The target is a cysteine-rich CPCC domain-containing protein.

Target sequence: MLYPCLCCGYLTRDEPSNGYYDICPVCFWEDDPVQAEDHDWCGGANVPSLNQARENFKKYGAMEKRFVKDVRKPRNEEIPKG

Starting minibinder sequence: RSLAESRLMLSRFVETVDNLMEKLKIAGSTSPEAIELRNGLIRLRETIEELYDRNLDVSPVIEPMKNIRIAVYKFVKRQ

Predicted complex (target, then binder):
Amino acid sequence: MLYPCLCCGYLTRDEPSNGYYDICPVCFWEDDPVQAEDHDWCGGANVPSLNQARENFKKYGAMEKRFVKDVRKPRNEEIPKG
Amino acid sequence: RSLAESRLMLSRFVETVDNLMEKLKIAGSTSPEAIELRNGLIRLRETIEELYDRNLDVSPVIEPMKNIRIAVYKFVKRQ
């Protein structure tokens, strides 16, 4: 069963976000337990906060502009149904 | 976990250490706790680089990285 990334919402996670540092392949958000709890905390595993990373994804297609060429499109099974 | 995935995580952990060092710098504290956190970050950075340079697995630093992120966060919030 796949679970959504906190940043991009695609189902790229094997388990709910738990702070074990998995990197989402679609947006490059790293699962940081502090940033998962405090959505405005910047400078953890991710330079942007979760709120900022969500805005960056909307703008650039990655959680930071510098990762645009490193990310990939979601696979069909990673797209939420409905 | 593949060696390629471990190396990606190690490189991201170096970025995390540098980010946390910047948080401590902005906080500006010279307390013994701030010094201890900085020294812990320096030692972690050295370990991460050794693992990366020797093509070793990321596992030994996963829990230390989790712990140092929380410790720095709590310290900065108390300032």

All structures and binding effects described here are computed predictions, not measurements.

The first variant combines Arg12Met in the binder's first helix with Met65Gln in its third, and predicted binding is reduced. Neither it nor the starting design docks reliably, so no contact can be blamed.

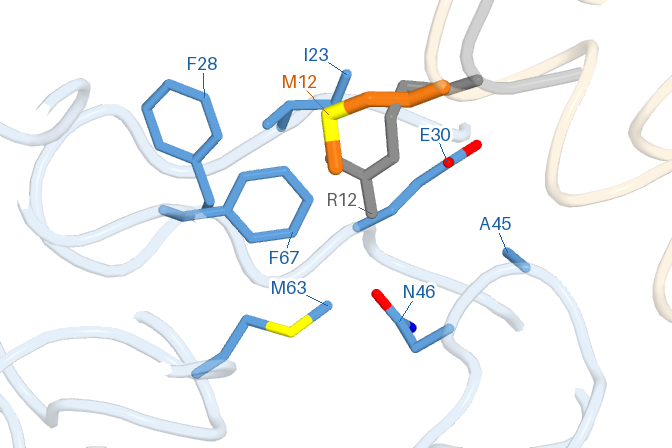
Arg12Met near target Phe28, Glu30 and Asn46, with the old side chain gray, the new one orange and target residues blue. Each close-up shows one of several predicted models, with close polar atoms joined by dashes; the text follows the consensus of the predictions, so the two can differ.

Pairing Arg12Met with Asn19Tyr, also in the first helix, underperforms in silico. Exchanging a charge and an amide for more hydrophobic side chains leaves the binding mode undefined.

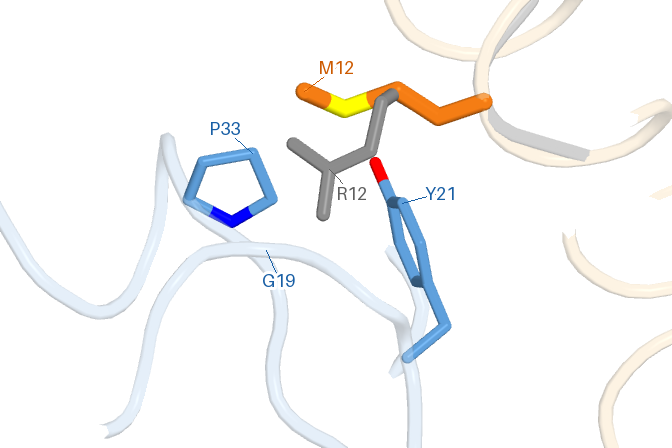
Arg12Met near target Gly19, Tyr21 and Pro33, with the old binder superposed on the new pose.

With Met9Trp and Asn19Gln, predicted binding is reduced. Both replacements enlarge first-helix side chains, but the placement remains too uncertain to explain the loss.

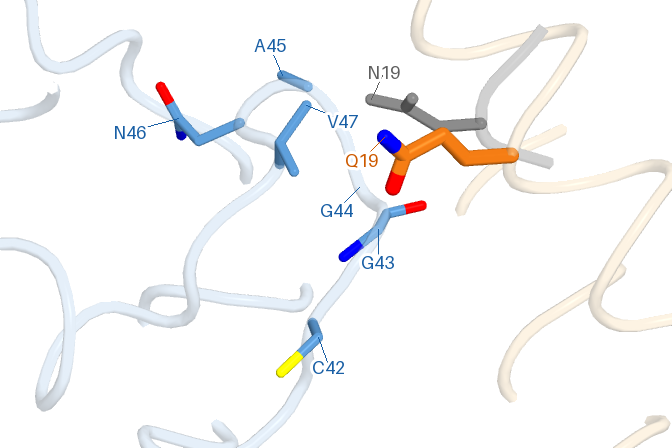
Asn19Gln beside target residues Cys42 to Val47.

A variant carrying Lys66Glu and Val76Arg underperforms in silico. The third helix has one charge reversed and another added, still without a dependable pose.

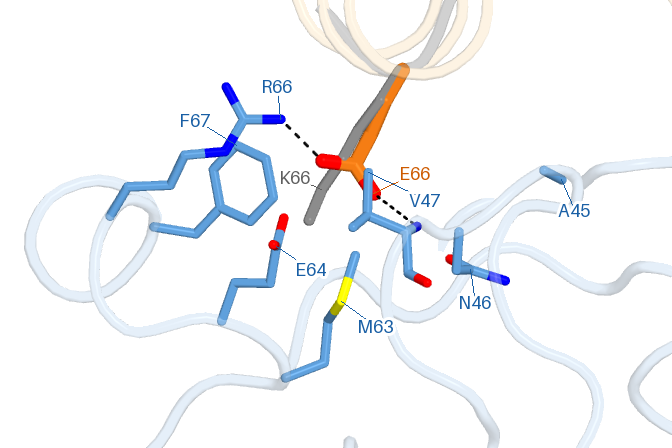
Lys66Glu near target Asn46, Met63 and Arg66, with the old binder superposed on the new pose.

Arg12Ile together with Lys23Tyr reduces predicted binding. Positive charge is removed from the first helix, and no credible interface emerges.

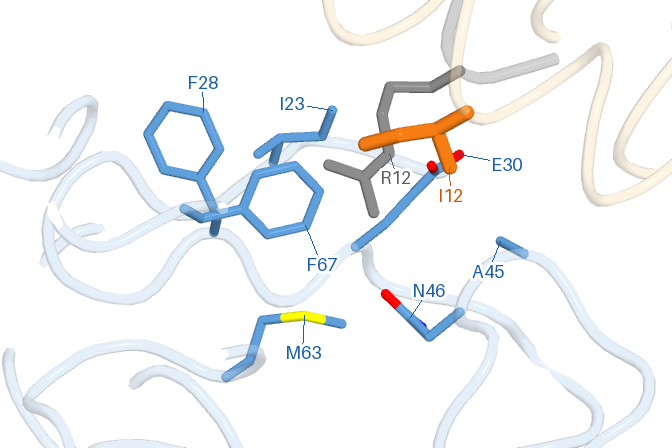
Arg12Ile near target Phe28, Glu30 and Asn46.

Glu50Asp, in the second helix, combined with Lys66Glu leaves predicted binding essentially unchanged. Docking is still unresolved. None of the replacements so far is kept, and the starting design remains the parent sequence.

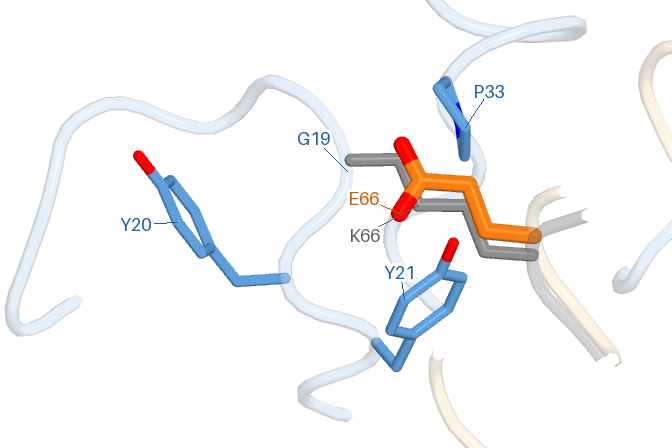
Lys66Glu near target Gly19, Tyr20, Tyr21 and Pro33.

The variant with Leu20Tyr and Ile70Thr outperforms the parent sequence in silico. A defined pose appears, with the binder's new Tyr20 lying against target Gly44, while Thr70 in the third helix makes no lasting contact. Glycine leaves backbone exposed for a flat ring to rest on, which may favor tyrosine, although the replacements are not tested separately. Both are carried forward.

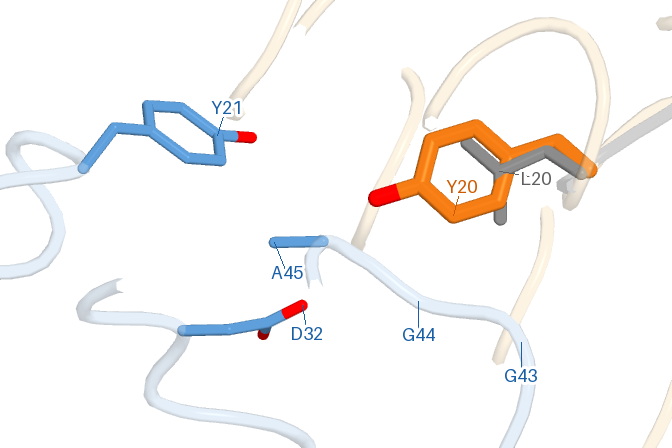
Leu20Tyr near target Asp32, Gly43, Gly44 and Ala45.

Thr16Ile with Lys77Phe sharply reduces predicted binding, and the pose dissolves. In the parent sequence, binder Thr16 touches target Ala45, while binder Lys77 forms a salt bridge with target Asp38 and rests on Trp41. Phenylalanine cannot pair with the aspartate, and isoleucine may crowd the alanine. Neither replacement is kept.

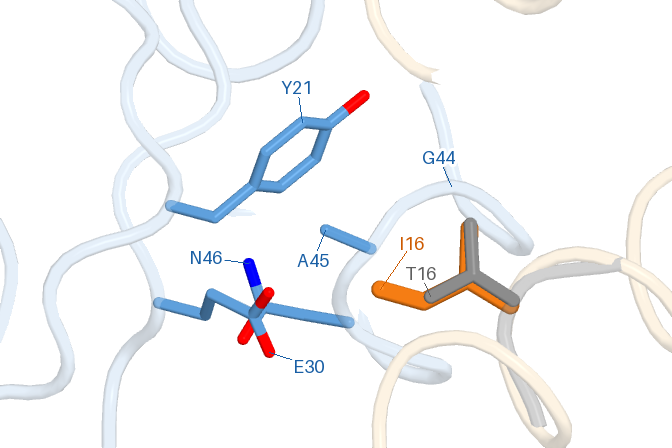
Thr16Ile near target Glu30, Ala45 and Asn46, with the variant superposed on the earlier design's pose.

On introducing Glu5Tyr and Glu22Ser into the first helix, predicted binding is greatly improved. Neither glutamate had a stable partner. Binder Tyr5 now packs against Ile23 in a target strand and hydrogen-bonds to its backbone, while Ser22 stays uninvolved and binder Arg1 loses its salt bridge to target Asp22. The tyrosine plausibly extends the interface, though shedding negative charge near acidic target residues could also help. This variant becomes the parent sequence.

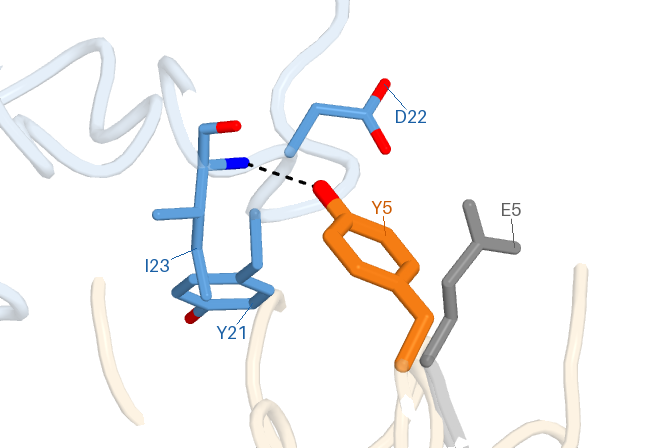
Glu5Tyr beside target Tyr21, Asp22 and Ile23.

The conservative pair Arg69Lys and Val76Ile underperforms badly in silico and is discarded. Binder Arg69 had hydrogen-bonded to target Tyr21 and the Gly19 backbone, and packed against Tyr21, Pro33 and Val34. Lysine retains only the Tyr21 interactions and adds a salt bridge to target Asp32, while Ile76 meets target Trp41 as valine did. Reduced coverage of this patch may outweigh the gains, which include a hydrogen bond from binder Tyr20 to target Trp41 and new contacts with target Tyr20.

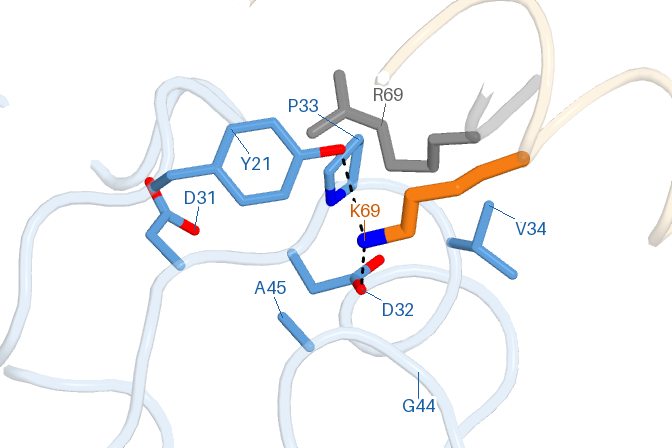
Arg69Lys near target Tyr21, Asp32, Pro33 and Val34.

Predicted binding is strongly reduced by Phe13Tyr with Thr16Ile, and docking becomes unreliable. Binder Phe13 had packed against target Tyr21, where an added hydroxyl may lack a partner. Thr16Ile has now accompanied two collapses, which suggests, without proving, that isoleucine fits poorly beside target Ala45.

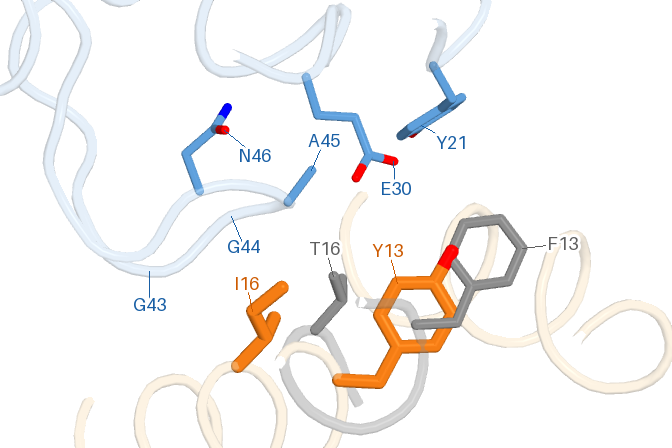
Thr16Ile and Phe13Tyr near target Tyr21, Glu30 and Ala45.

Arg12Glu with Lys77Met underperforms by a wide margin in silico, leaving no trustworthy pose. Despite lying near the like-charged target Arg66, binder Arg12 is well connected in the parent sequence. It forms a salt bridge with target Glu30, hydrogen-bonds to Asn46 and the backbones of Phe28 and Ala45, and packs against Phe67. Glutamate cannot donate those bonds and would probably repel Glu30, while methionine forfeits the charge pairing with target Asp38.

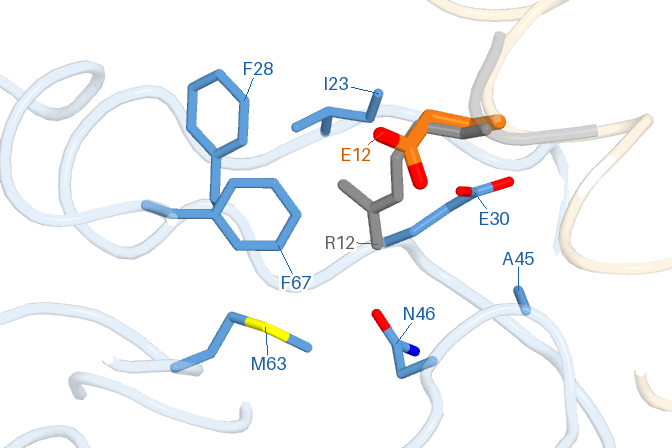
Arg12Glu near target Phe28, Glu30, Asn46 and Phe67.

When the reversion Tyr20Leu is combined with Lys25Glu, predicted binding is greatly reduced. Leucine only grazes target Gly43, where tyrosine had rested on Gly44. Binder Arg69 also leaves target Pro33 and Val34, gaining a salt bridge to Asp32. Position 25 has no persistent contact in either form, so loss of the ring is the likelier cause, though a charge effect remains possible.

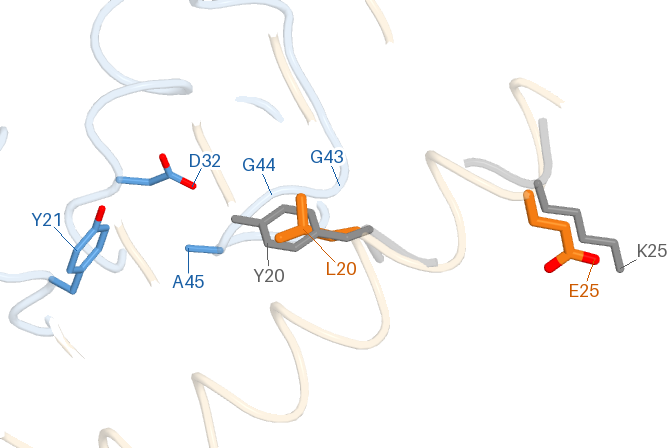
Tyr20Leu and Lys25Glu, shown with target Asp32, Gly43 and Gly44.

Glu15Lys with Lys66Arg markedly reduces predicted binding and unsettles the pose. Binder Glu15 had formed a salt bridge with target Arg66, so lysine would turn attraction into repulsion. Binder Lys66 had merely brushed target residues Asn18 to Tyr21 and had little to lose, making the charge reversal the more plausible explanation.

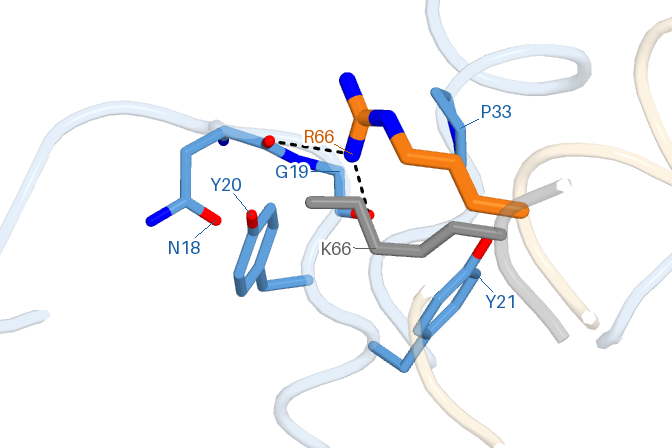
Lys66Arg near target Asn18, Gly19, Tyr20 and Tyr21.

A variant bearing Lys23Val and Met65Tyr severely underperforms in silico, with no settled placement. Binder Lys23 had lain along target Trp41 and Gly43 and hydrogen-bonded to the Cys42 backbone. Binder Met65 had packed against target Tyr21, with a hydrogen bond from its own backbone. Valine lacks lysine's reach and amino group, and a rigid ring may fit less readily than methionine.

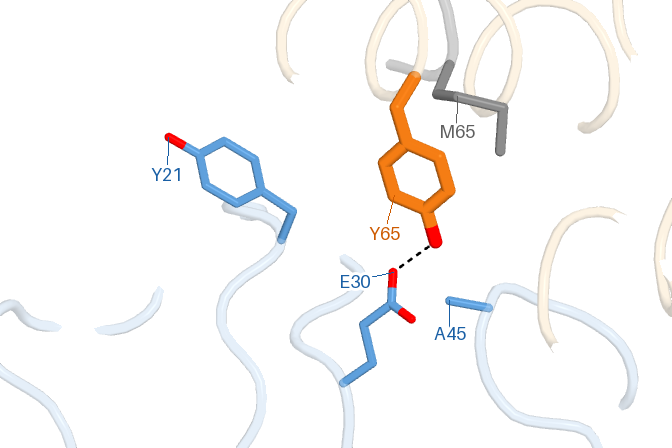
Met65Tyr near target Tyr21, Glu30 and Ala45.

With Phe13Trp and Tyr73Glu, predicted binding is drastically reduced, and the pose is lost. Binder Tyr73 had covered target Val34, Asp38 and Trp41 while hydrogen-bonding to Asp38. Glutamate removes the ring and would set one acid beside another. Tryptophan at position 13 may also be too bulky against target Tyr21.

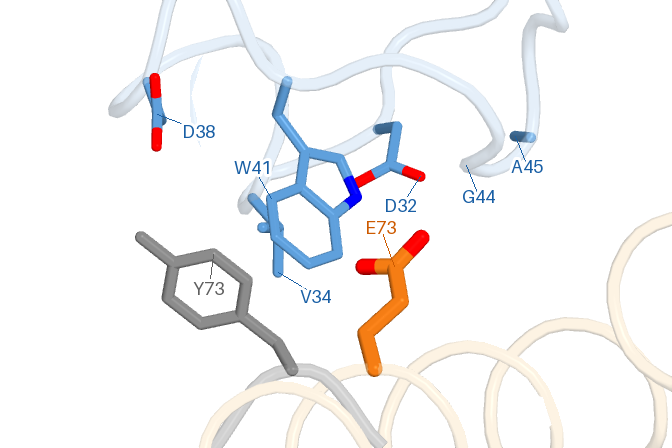
Tyr73Glu near target Val34, Asp38 and Trp41.

Arg12Tyr with Tyr73Leu falls far short of the parent sequence in silico, and no dependable complex forms. Tyrosine cannot reproduce the arginine's charge pairing with target Glu30, and leucine has no hydroxyl for target Asp38. Hydrophobic bulk alone appears insufficient at one or both sites. The parent sequence is still the one established by Glu5Tyr and Glu22Ser.

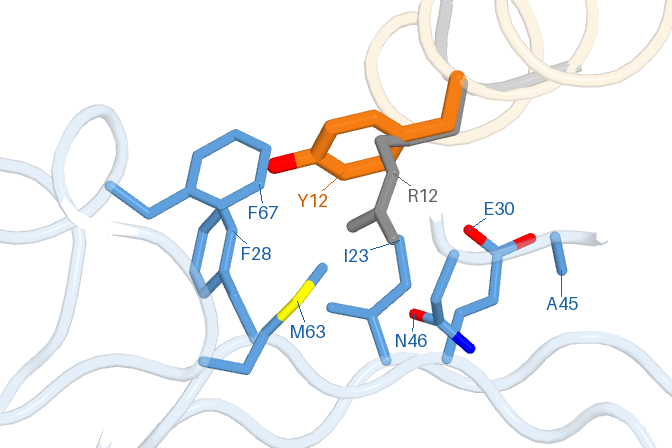
Arg12Tyr near target Glu30, Asn46 and Phe67, with the variant superposed on the earlier design's pose.

Lys66Arg paired with Arg69Phe greatly improves predicted binding. Where lysine had hardly touched, binder Arg66 hydrogen-bonds to the target backbone at Asn18 and Gly19 and packs against target Tyr20, Tyr21 and Pro33. Phe69 keeps only the packing on Tyr21. The new arginine thus appears to take over the Gly19 and Pro33 contacts that Arg69Lys had surrendered, while phenylalanine supplies a ring-to-ring contact.

Elsewhere, binder Arg1 and Tyr5 engage target Asp22, and binder Tyr20 hydrogen-bonds to target Asp32. Binder Arg12, Lys23 and Met65 give up their links to the target's Phe28 backbone, Gly43 and Tyr21 hydroxyl or backbone, respectively, although Met65 still packs on Tyr21. The gain belongs to the pair, and both replacements enter the parent sequence.

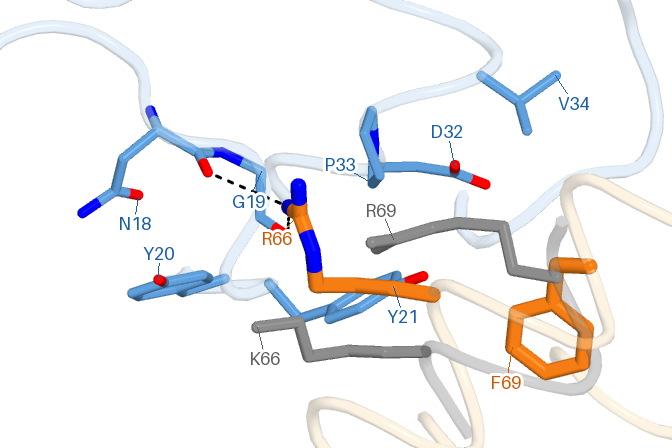
Lys66Arg and Arg69Phe near target Asn18, Gly19, Tyr20, Tyr21 and Pro33.

Thr16His with Asn19Ser underperforms heavily in silico and is not retained. Binder His16 still packs against target Ala45 and adds hydrogen bonds to its backbone and to Glu30. Ser19 keeps asparagine's bond to the target Gly44 backbone and trades packing on Gly43 for a hydrogen bond. However, binder Arg12 loses its bond to the Ala45 backbone, and Lys23 shifts its packing from target Cys42 to Gly43. Histidine may compete with Arg12, but the contacts do not clearly explain so large a loss.

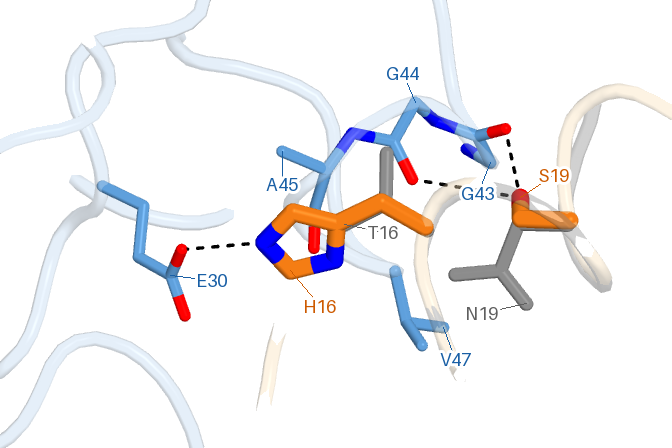
Thr16His and Asn19Ser near target Glu30, Gly43, Gly44 and Ala45.

The best design carries Glu5Tyr, Leu20Tyr, Glu22Ser, Lys66Arg, Arg69Phe and Ile70Thr. It far outperforms the starting design in silico and has a confidently modelled interface.

Final sequence: RSLAYSRLMLSRFVETVDNYMSKLKIAGSTSPEAIELRNGLIRLRETIEELYDRNLDVSPVIEPMRNIFTAVYKFVKRQ

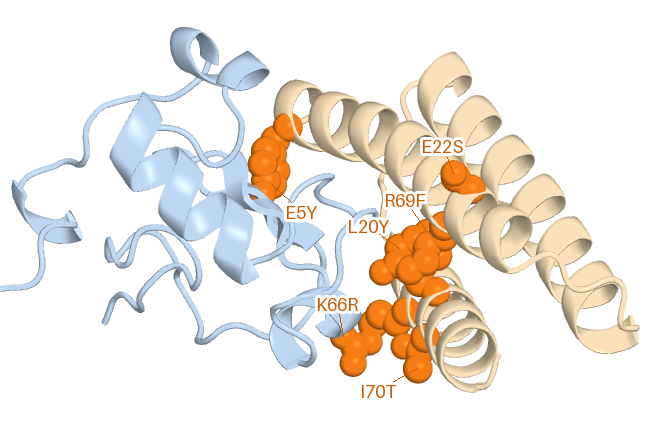
The final complex, with the target pale blue, the binder pale orange and side chains that differ from the start shown as orange spheres.

The predictions favor a binder that presents aromatic and long charged side chains from its first and third helices. Target Tyr21 is best surrounded by nonpolar groups, here binder Met9, Phe13, Met65 and Phe69, with binder Arg66 reaching the neighboring loop backbone. Tyrosines suit sites that combine packing with a hydrogen-bond partner: binder position 5 at target Asp22 and Ile23, position 20 at target Asp32, Trp41 and Gly44, and position 73 at target Val34, Asp38 and Trp41.

The modelled charges are complementary, with binder Arg12 facing target Glu30, binder Glu15 facing target Arg66, and binder Lys77 facing target Asp38. Along the target loop from Trp41 to Ala45, the predictions favor a compact Thr16, Asn19 and a long Lys23 on the binder.

They disfavor reversing or removing the paired charges, enlarging positions 13 or 16, and giving up the tyrosines at 20 or 73. Extra hydrogen bonds alone do not ensure better predicted binding. Because every variant carries two replacements, these preferences for individual positions remain inferences.